# Designing a minibinder for a Nocardia restriction endonuclease

The target is a restriction endonuclease from Nocardia, or possibly one domain of it.

Target sequence: MTEWRVLGTPELVELFGRLRTLEWSWRLDDVAQLATEFGWKIERSRPNWVVLDIGFGRGSGEVSGDDGVADEIVLEVTSSATDDAAGRSRSRAAFAEMTAALTAEFGAPTKKVPGVTPEVRWAGVATTTVLRDLGVSVALRLVTNEKLATEDAIEELDEQGLL

Starting binder: GLPKFRLDADVKGLNDNLLKGLPPASSLVDLLKAGMKKAEQQIDRYKMQADEQKAQGKNPQPYRDYKKFYNWYKKLYNVTKQQYDYETS

Computed backbone of the complex, before any changes:
């Protein structure tokens, strides 16, 4: 059983702030340089998908995209809890505490998306930073606004039964 | 309802969103063709990511997310192809 661990508030605030203002090439060829800057370990590298260990185990981070251009960075900010009601409760509690901490430091989210894996978003000019409860872990995501808009459009049609 | 009654607005809009950041298409037919190609890239991307997450067996939610997107892009490809076939018939 992996022990439940949660990124501390100072480290979370620093990570969020760095992602929110991140200026980099968005080229998948440059992920090695990004990983060095953040102290992340590359575990597997594919043309459009790089798997990282950022301190919560193999696969606790990933950078993905198309045609050599990344469109998201996804980072687990907790370890994985047990896949049961107790684990889901731990993840939801961490998500709530992290949302509160980020709100206190960076202001209210620009959007909240409810559901079984709820998320809160802070929209920027070209990218959006997202905190999401994945059910048994919490993840922080930096995503291009274009990709996020496409995902939202598809989700809307799926909810309507049109796809 | 037949897909073609709804396809002009919904399918074009989905492909406009999918193709944001790329040079604008010169016609609806060209937009649909580019959309099929981009949807096919997404299908391949999410299939690979879903298969690898299933093999790792760690957290079930990333596998579910990738599988969900794989299924969405397959549906998007199919409706885009239906509209493309209509426009080029």
């Amino acid at each position: 059983m992996t022990e439940w661990r949660v990124l501390g508030t100072p480290e979370l605030v620093e990570l969020f702030g760095r992602l929110r203002t991140l200026e980099w090439s968005w080229r998948l060829d440059d992920v090695a340089q990004l990983a060095t800057e953040f102290g992340w370990k590359i575990e597997r590298s594919r043309p459009n998908w790089v798997v990282l260990d950022i301190g919560f185990g193999r696969g606790s981070g990933e950078v993905s995209g198309d045609d050599g251009v990344a469109d998201e960075i996804v980072l687990e900010v907790t370890s994985s809890a047990t896949d049961d009601a107790a684990g889901r409760s731990r993840s939801r509690a961490a998500f709530a505490e992290m949302t509160a901490a980020l709100t206190a430091e960076f202001g209210a989210p620009t959007k909240k998306v409810p559901g079984v894996t709820p998320e809160v978003r802070w929209a920027g000019v070209a990218t959006t930073t997202v905190l999401r409860d994945l059910g048994v872990s919490v993840a922080l995501r930096l995503v291009t606004n274009e990709k996020l808009a496409t995902e939202d459009a598809i989700e809307e049609l799926d909810e309507q039964g049109l796809l | 309802g037949l897909p073609k009654f709804r396809l002009d607005a919904d399918v074009k809009g989905l492909n406009d969103n999918l193709l944001k950041g790329l040079p604008p298409a010169s016609s609806l037919v060209d937009l649909l063709k580019a959309g099929m190609k981009k949807a096919e890239q997404q299908i391949d991307r999410y299939k690979m990511q879903a298969d690898e997450q299933k093999a790792q067996g760690k957290n079930p939610q990333p596998y579910r997310d990738y599988k969900k997107f794989y299924n969405w892009y397959k549906k998007l490809y199919n409706v885009t192809k239906q509209q493309y076939d209509y426009e080029t018939s």

All structures and binding effects described here are predicted, and none has been measured.

## Binder helix 3 and the target's C-terminal end

Binder Lys75 forms a salt bridge with target Asp158 and rests against Leu163. Does K75V leave the binder's affinity intact?

No, predicted affinity drops sharply. Val75 makes no lasting contact, probably because it is short and uncharged. The starting binder remains the template, the best design so far, on which each variant is built.

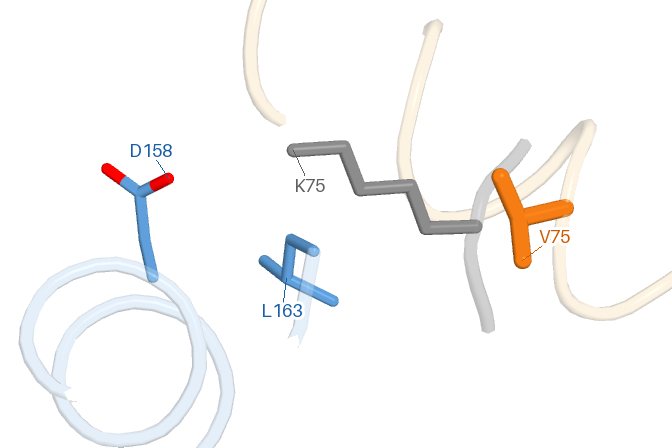
K75V beside target Asp158 and Leu163, with the old side chain gray, the new one orange and target residues blue. Throughout, dashed lines are the polar contacts of just the one model drawn; the discussion ignores those that don't recur across predictions.

## Binder helix 2 and the acidic patch

Binder Arg45 hydrogen-bonds to target Ser64, lies against Gly65 and forms salt bridges with Asp66, Asp71 and Glu72. Binder Lys58, in a loop, has no steady partner. Briefly, what does R45N+K58H do to binding?

It greatly impairs predicted binding, and the variant cannot be placed reliably on the target. Losing arginine's charge is a plausible cause, though the substitutions are not tested separately.

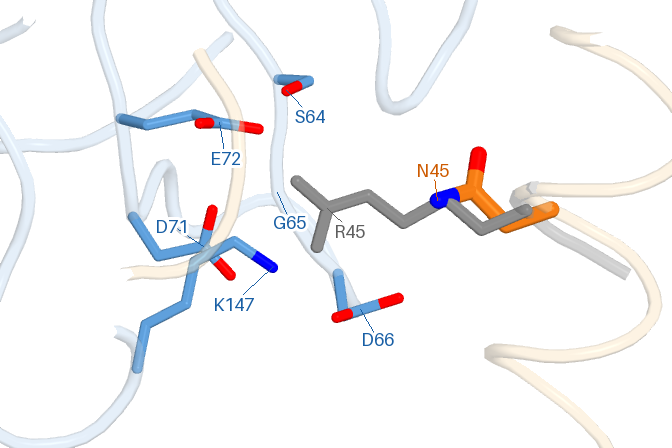
R45N laid onto the template's pose, near target Ser64, Asp66, Asp71 and Glu72.

Further along helix 2, binder Glu52 pairs with target Arg44 and Arg46 and touches Trp49. Is binding better after R45W+E52D, or not?

It is predicted to be far worse. The binder shifts, with Trp45 touching target Ser64 and Asp52 touching target Trp49. Neither keeps a salt bridge, presumably because tryptophan lacks the charge and aspartate the reach.

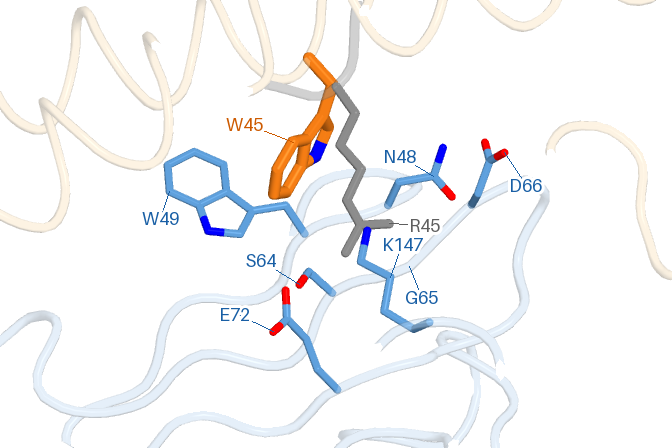
R45W among target Trp49, Ser64, Asp66 and Glu72.

Binder Gln42 hydrogen-bonds to target Asp66, a partner it shares with binder Arg45. What is the call on Q42N+R45H: keep, cut or indifferent?

Cut, since modelled binding worsens greatly and no dependable pose emerges. Both side chains are shorter and histidine is mostly neutral, which may leave the acidic patch unsatisfied.

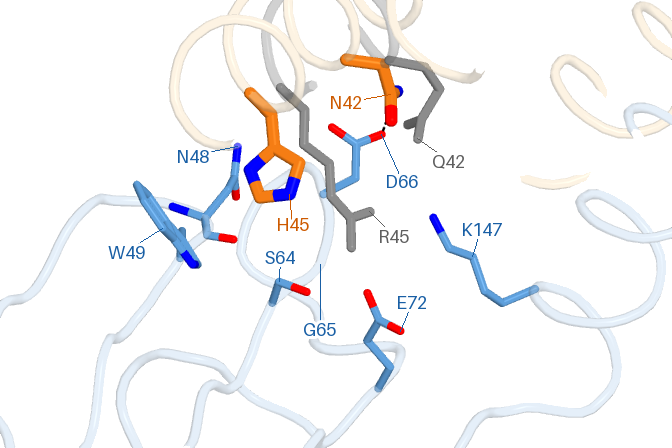
Q42N+R45H near target Ser64, Asp66 and Glu72.

R45E reverses the charge facing that patch and the nearby target Lys147. If it were the only difference from the template, would binding remain the same?

No, it would be expected to fall steeply. The binder finds no convincing placement, suggesting that repulsion from the acidic residues outweighs any attraction to target Lys147. This variant isolates the importance of binder Arg45.

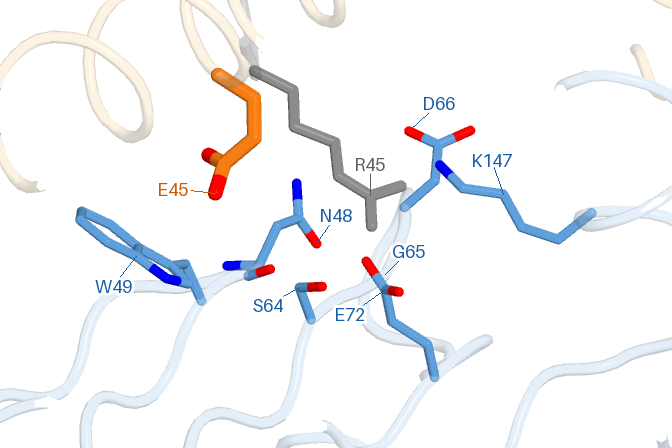
R45E with target Asp66, Glu72 and Lys147.

## The target's sheet and helix

Binder Tyr66, on helix 3, hydrogen-bonds to Glu62 on a target strand. Does Y66T leave affinity intact?

No, computed affinity drops. Threonine has a hydroxyl too, but seems too short to deliver it and holds no contact. Binder Asn17 also loses its backbone hydrogen bond to target Thr150.

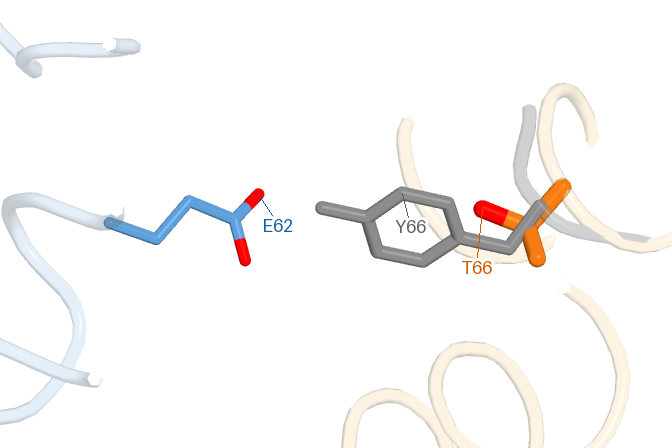
Y66T opposite target Glu62.

Binder Gly13, on helix 1, makes no regular contact with the target. In brief, how does G13F affect binding?

It improves predicted binding, and this variant becomes the template. Phe13 settles against Leu157 on the target helix, probably burying nonpolar surface that glycine leaves open. The pose shifts, so that binder Gln49 gains hydrogen bonds to target Glu62 and Ser64, and binder Glu52 pairs with target Arg58. Binder Leu14 lets go of target Ala153 and Leu157.

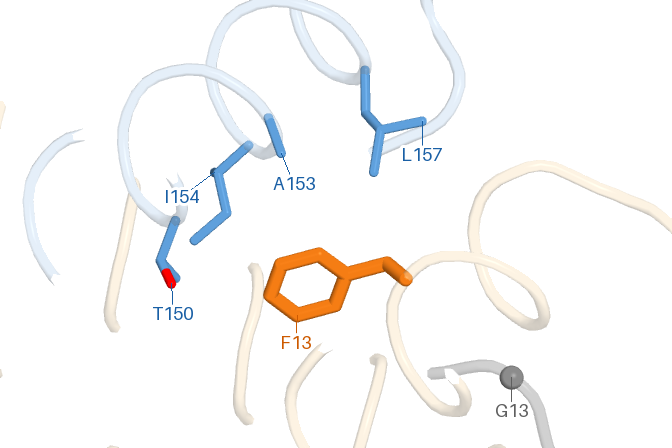
G13F with the old binder laid onto the new pose, beside target Thr150, Ala153, Ile154 and Leu157.

In this template, binder Arg45 still engages the acidic patch and Tyr66 still bonds to target Glu62. Is binding better after R45W+Y66H, or not?

No, the prediction is much worse. Trp45 leans on target Asn48, Trp49 and Ser64, His66 has no steady partner, and the binder moves. Aromatic packing apparently cannot replace the lost polar contacts.

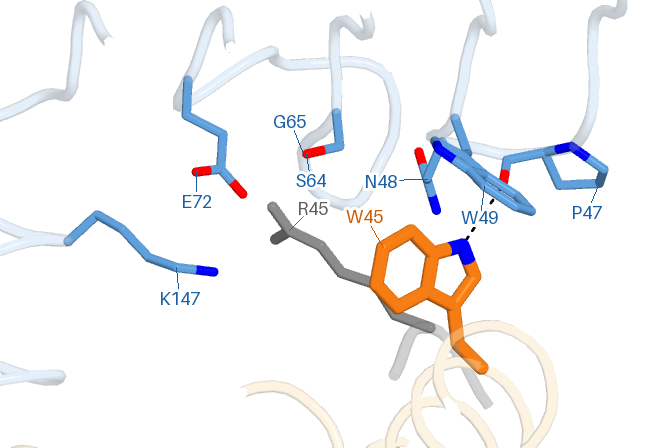
R45W near target Asn48, Trp49, Ser64 and Glu72.

On helix 3, binder Lys68 forms salt bridges with target Glu155 and Asp158, while binder Phe69 sits against target Glu151 and Ile154. Is K68Y+F69Y one to keep, to cut or to treat with indifference?

Cut, as predicted binding is far weaker. In a shifted pose, Tyr68 holds no contact and Tyr69 only grazes target Arg132. The lost charge, the added hydroxyl at position 69, or both could be responsible.

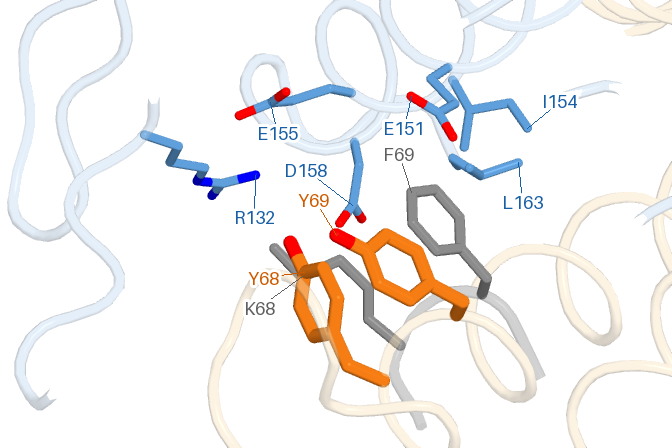
K68Y+F69Y with target Arg132, Glu151, Ile154, Glu155 and Asp158.

On helix 2, binder Gln41 touches target Asp66 and hydrogen-bonds to Asp67. Binder Gln49 lies on target Trp49 and bonds to Glu62 and Ser64. If Q41H+Q49N were the only difference from the template, would binding stay the same?

No, modelled binding would decrease greatly. His41 merely brushes the two aspartates, and Asn49 keeps the tryptophan contact without the hydrogen bonds. Glutamine's reach may matter at either site.

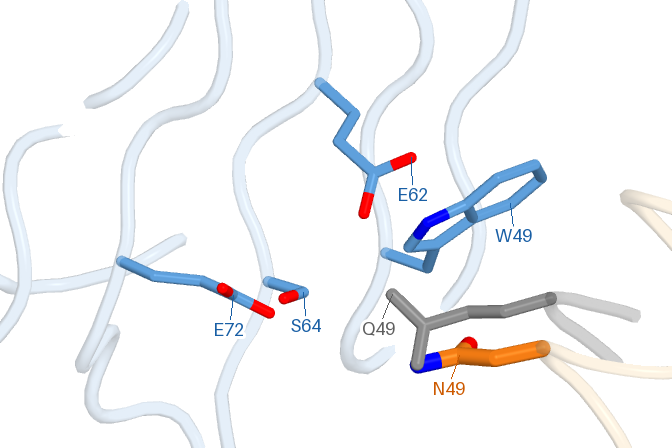
Q49N beside target Trp49, Glu62, Ser64 and Glu72.

## Binder helix 3 and the loop before it

Binder Asn59, in the loop, touches target Val136 and hydrogen-bonds to Ser137 and the Leu134 backbone. Binder Lys75 now bonds to the backbone of target Leu162 and touches Leu163. Does N59V+K75M leave affinity intact?

No, predicted affinity falls heavily, and the pose becomes uncertain. Both substitutions replace hydrogen-bonding side chains with nonpolar ones, so either could contribute.

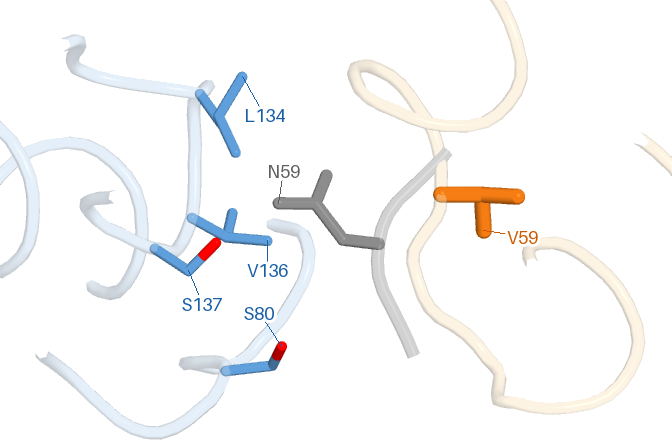
N59V laid onto the template's pose, near target Ser80, Leu134, Val136 and Ser137.

Binder Ala9, on helix 1, has no stable contact, whereas Asn59 holds the target loop around Ser137. Briefly, what does A9S+N59Y mean for binding?

It severely impairs computed binding. Neither new residue engages the target. Tyrosine may be unable to fit where asparagine bonds, although an effect of Ser9 cannot be excluded.

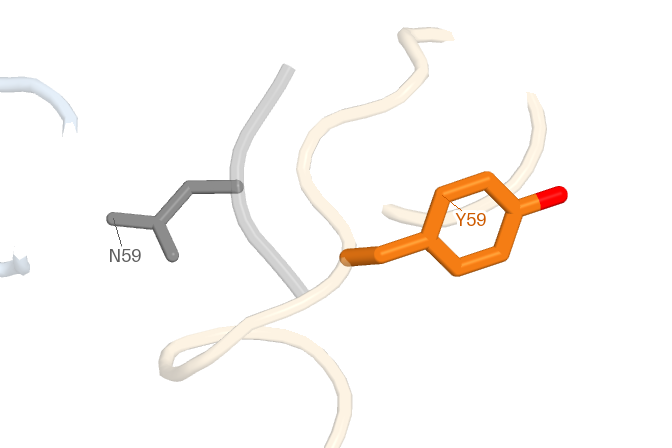
N59Y with the old binder laid onto the new pose and no target residue close enough to draw.

Binder Pro62, early in helix 3, just skims target Leu134. Is binding better after P62R, or not?

It is predicted to be about the same, so the template stays. Arg62 forms salt bridges with target Glu62 and Glu76 and rests on Leu134. Losses may offset these gains, as binder Lys58 gives up target Glu76 and binder Phe13 leaves target Leu157.

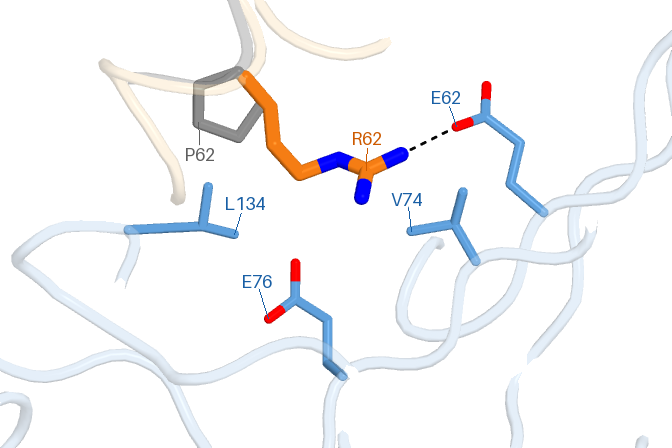
P62R with target Glu62, Val74, Glu76 and Leu134.

Binder Trp72, further along helix 3, lies against target Ile154, Leu157 and Leu163. What is the call on P62R+W72L: keep, cut or indifferent?

Keep, because predicted binding improves greatly, and both substitutions enter the template. Leu72 nestles among target Ile154, Glu155, Asp158 and Leu163. Binder Arg62 makes the same salt bridges as before and bonds to the backbone of target Gly59. On helix 1, binder Phe5 and Ala9 now touch target Leu162, and binder Arg6 bonds to the backbone of target Leu163.

Since P62R alone changes little, W72L appears to make the difference, perhaps because a smaller side chain lets the target's tail settle against helix 1. Whether it needs Arg62 is untested.

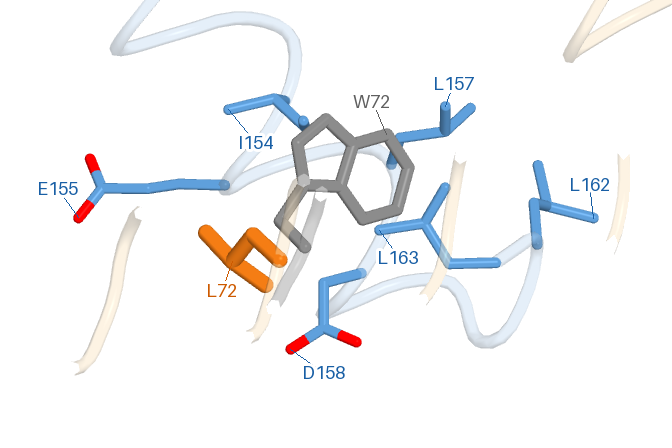
W72L among target Ile154, Glu155, Leu157, Asp158, Leu162 and Leu163.

## Target Glu146 and Glu62

Binder Lys20, in a loop, forms a salt bridge with target Glu146, while binder Gln53, on helix 2, scarcely reaches target Glu62. If K20N+Q53R were the only difference from the template, would binding remain the same?

No, it would be expected to decrease. Asn20 hydrogen-bonds to target Glu146 and Arg53 pairs with target Glu62, but binder Gln49 loses its bonds to target Glu62 and Ser64. The new salt bridge may not repay the lost one and the disturbed network.

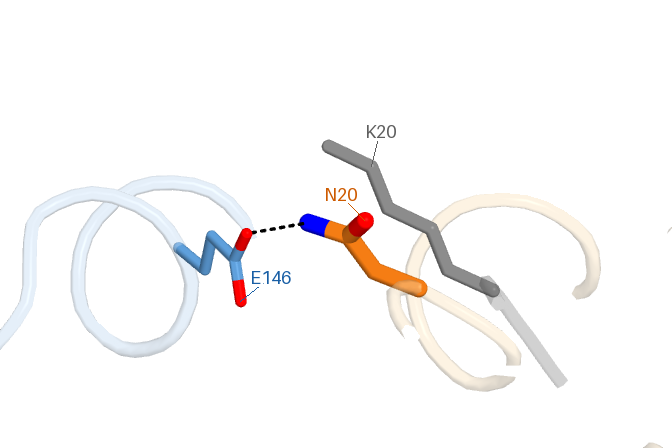
K20N beside target Glu146.

## The whole interface

The best design carries G13F+P62R+W72L and is predicted to bind far better than the start, with a confidently modelled interface.

Final binder: GLPKFRLDADVKFLNDNLLKGLPPASSLVDLLKAGMKKAEQQIDRYKMQADEQKAQGKNPQRYRDYKKFYNLYKKLYNVTKQQYDYETS

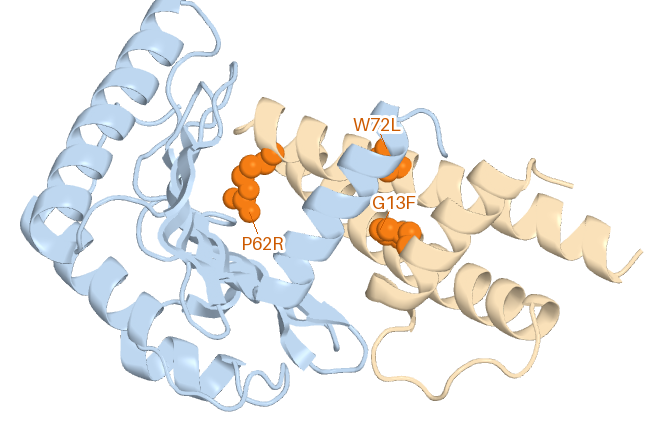
The final complex, with the target pale blue, the binder pale orange and the side chains changed by G13F+P62R+W72L as orange spheres.

The predictions favor arginine at binder position 45, facing target Asp66, Asp71 and Glu72, and every variant that replaces it fares far worse. They also favor a long, positive side chain at 75 and tyrosine's far-reaching hydroxyl at 66. Against the target's helix and tail, they prefer nonpolar residues of suitable size: phenylalanine at 13 and leucine at 72, the latter alongside Arg62.

Paired substitutions give less direct support for keeping binder Gln41, Gln49 and Asn59 for hydrogen bonds, Lys20, Glu52 and Lys68 for salt bridges, and Phe69 for packing. The predictions argue against removing or reversing the charge at the acidic patch, shortening side chains that reach polar partners, and adding salt bridges at the expense of existing contacts.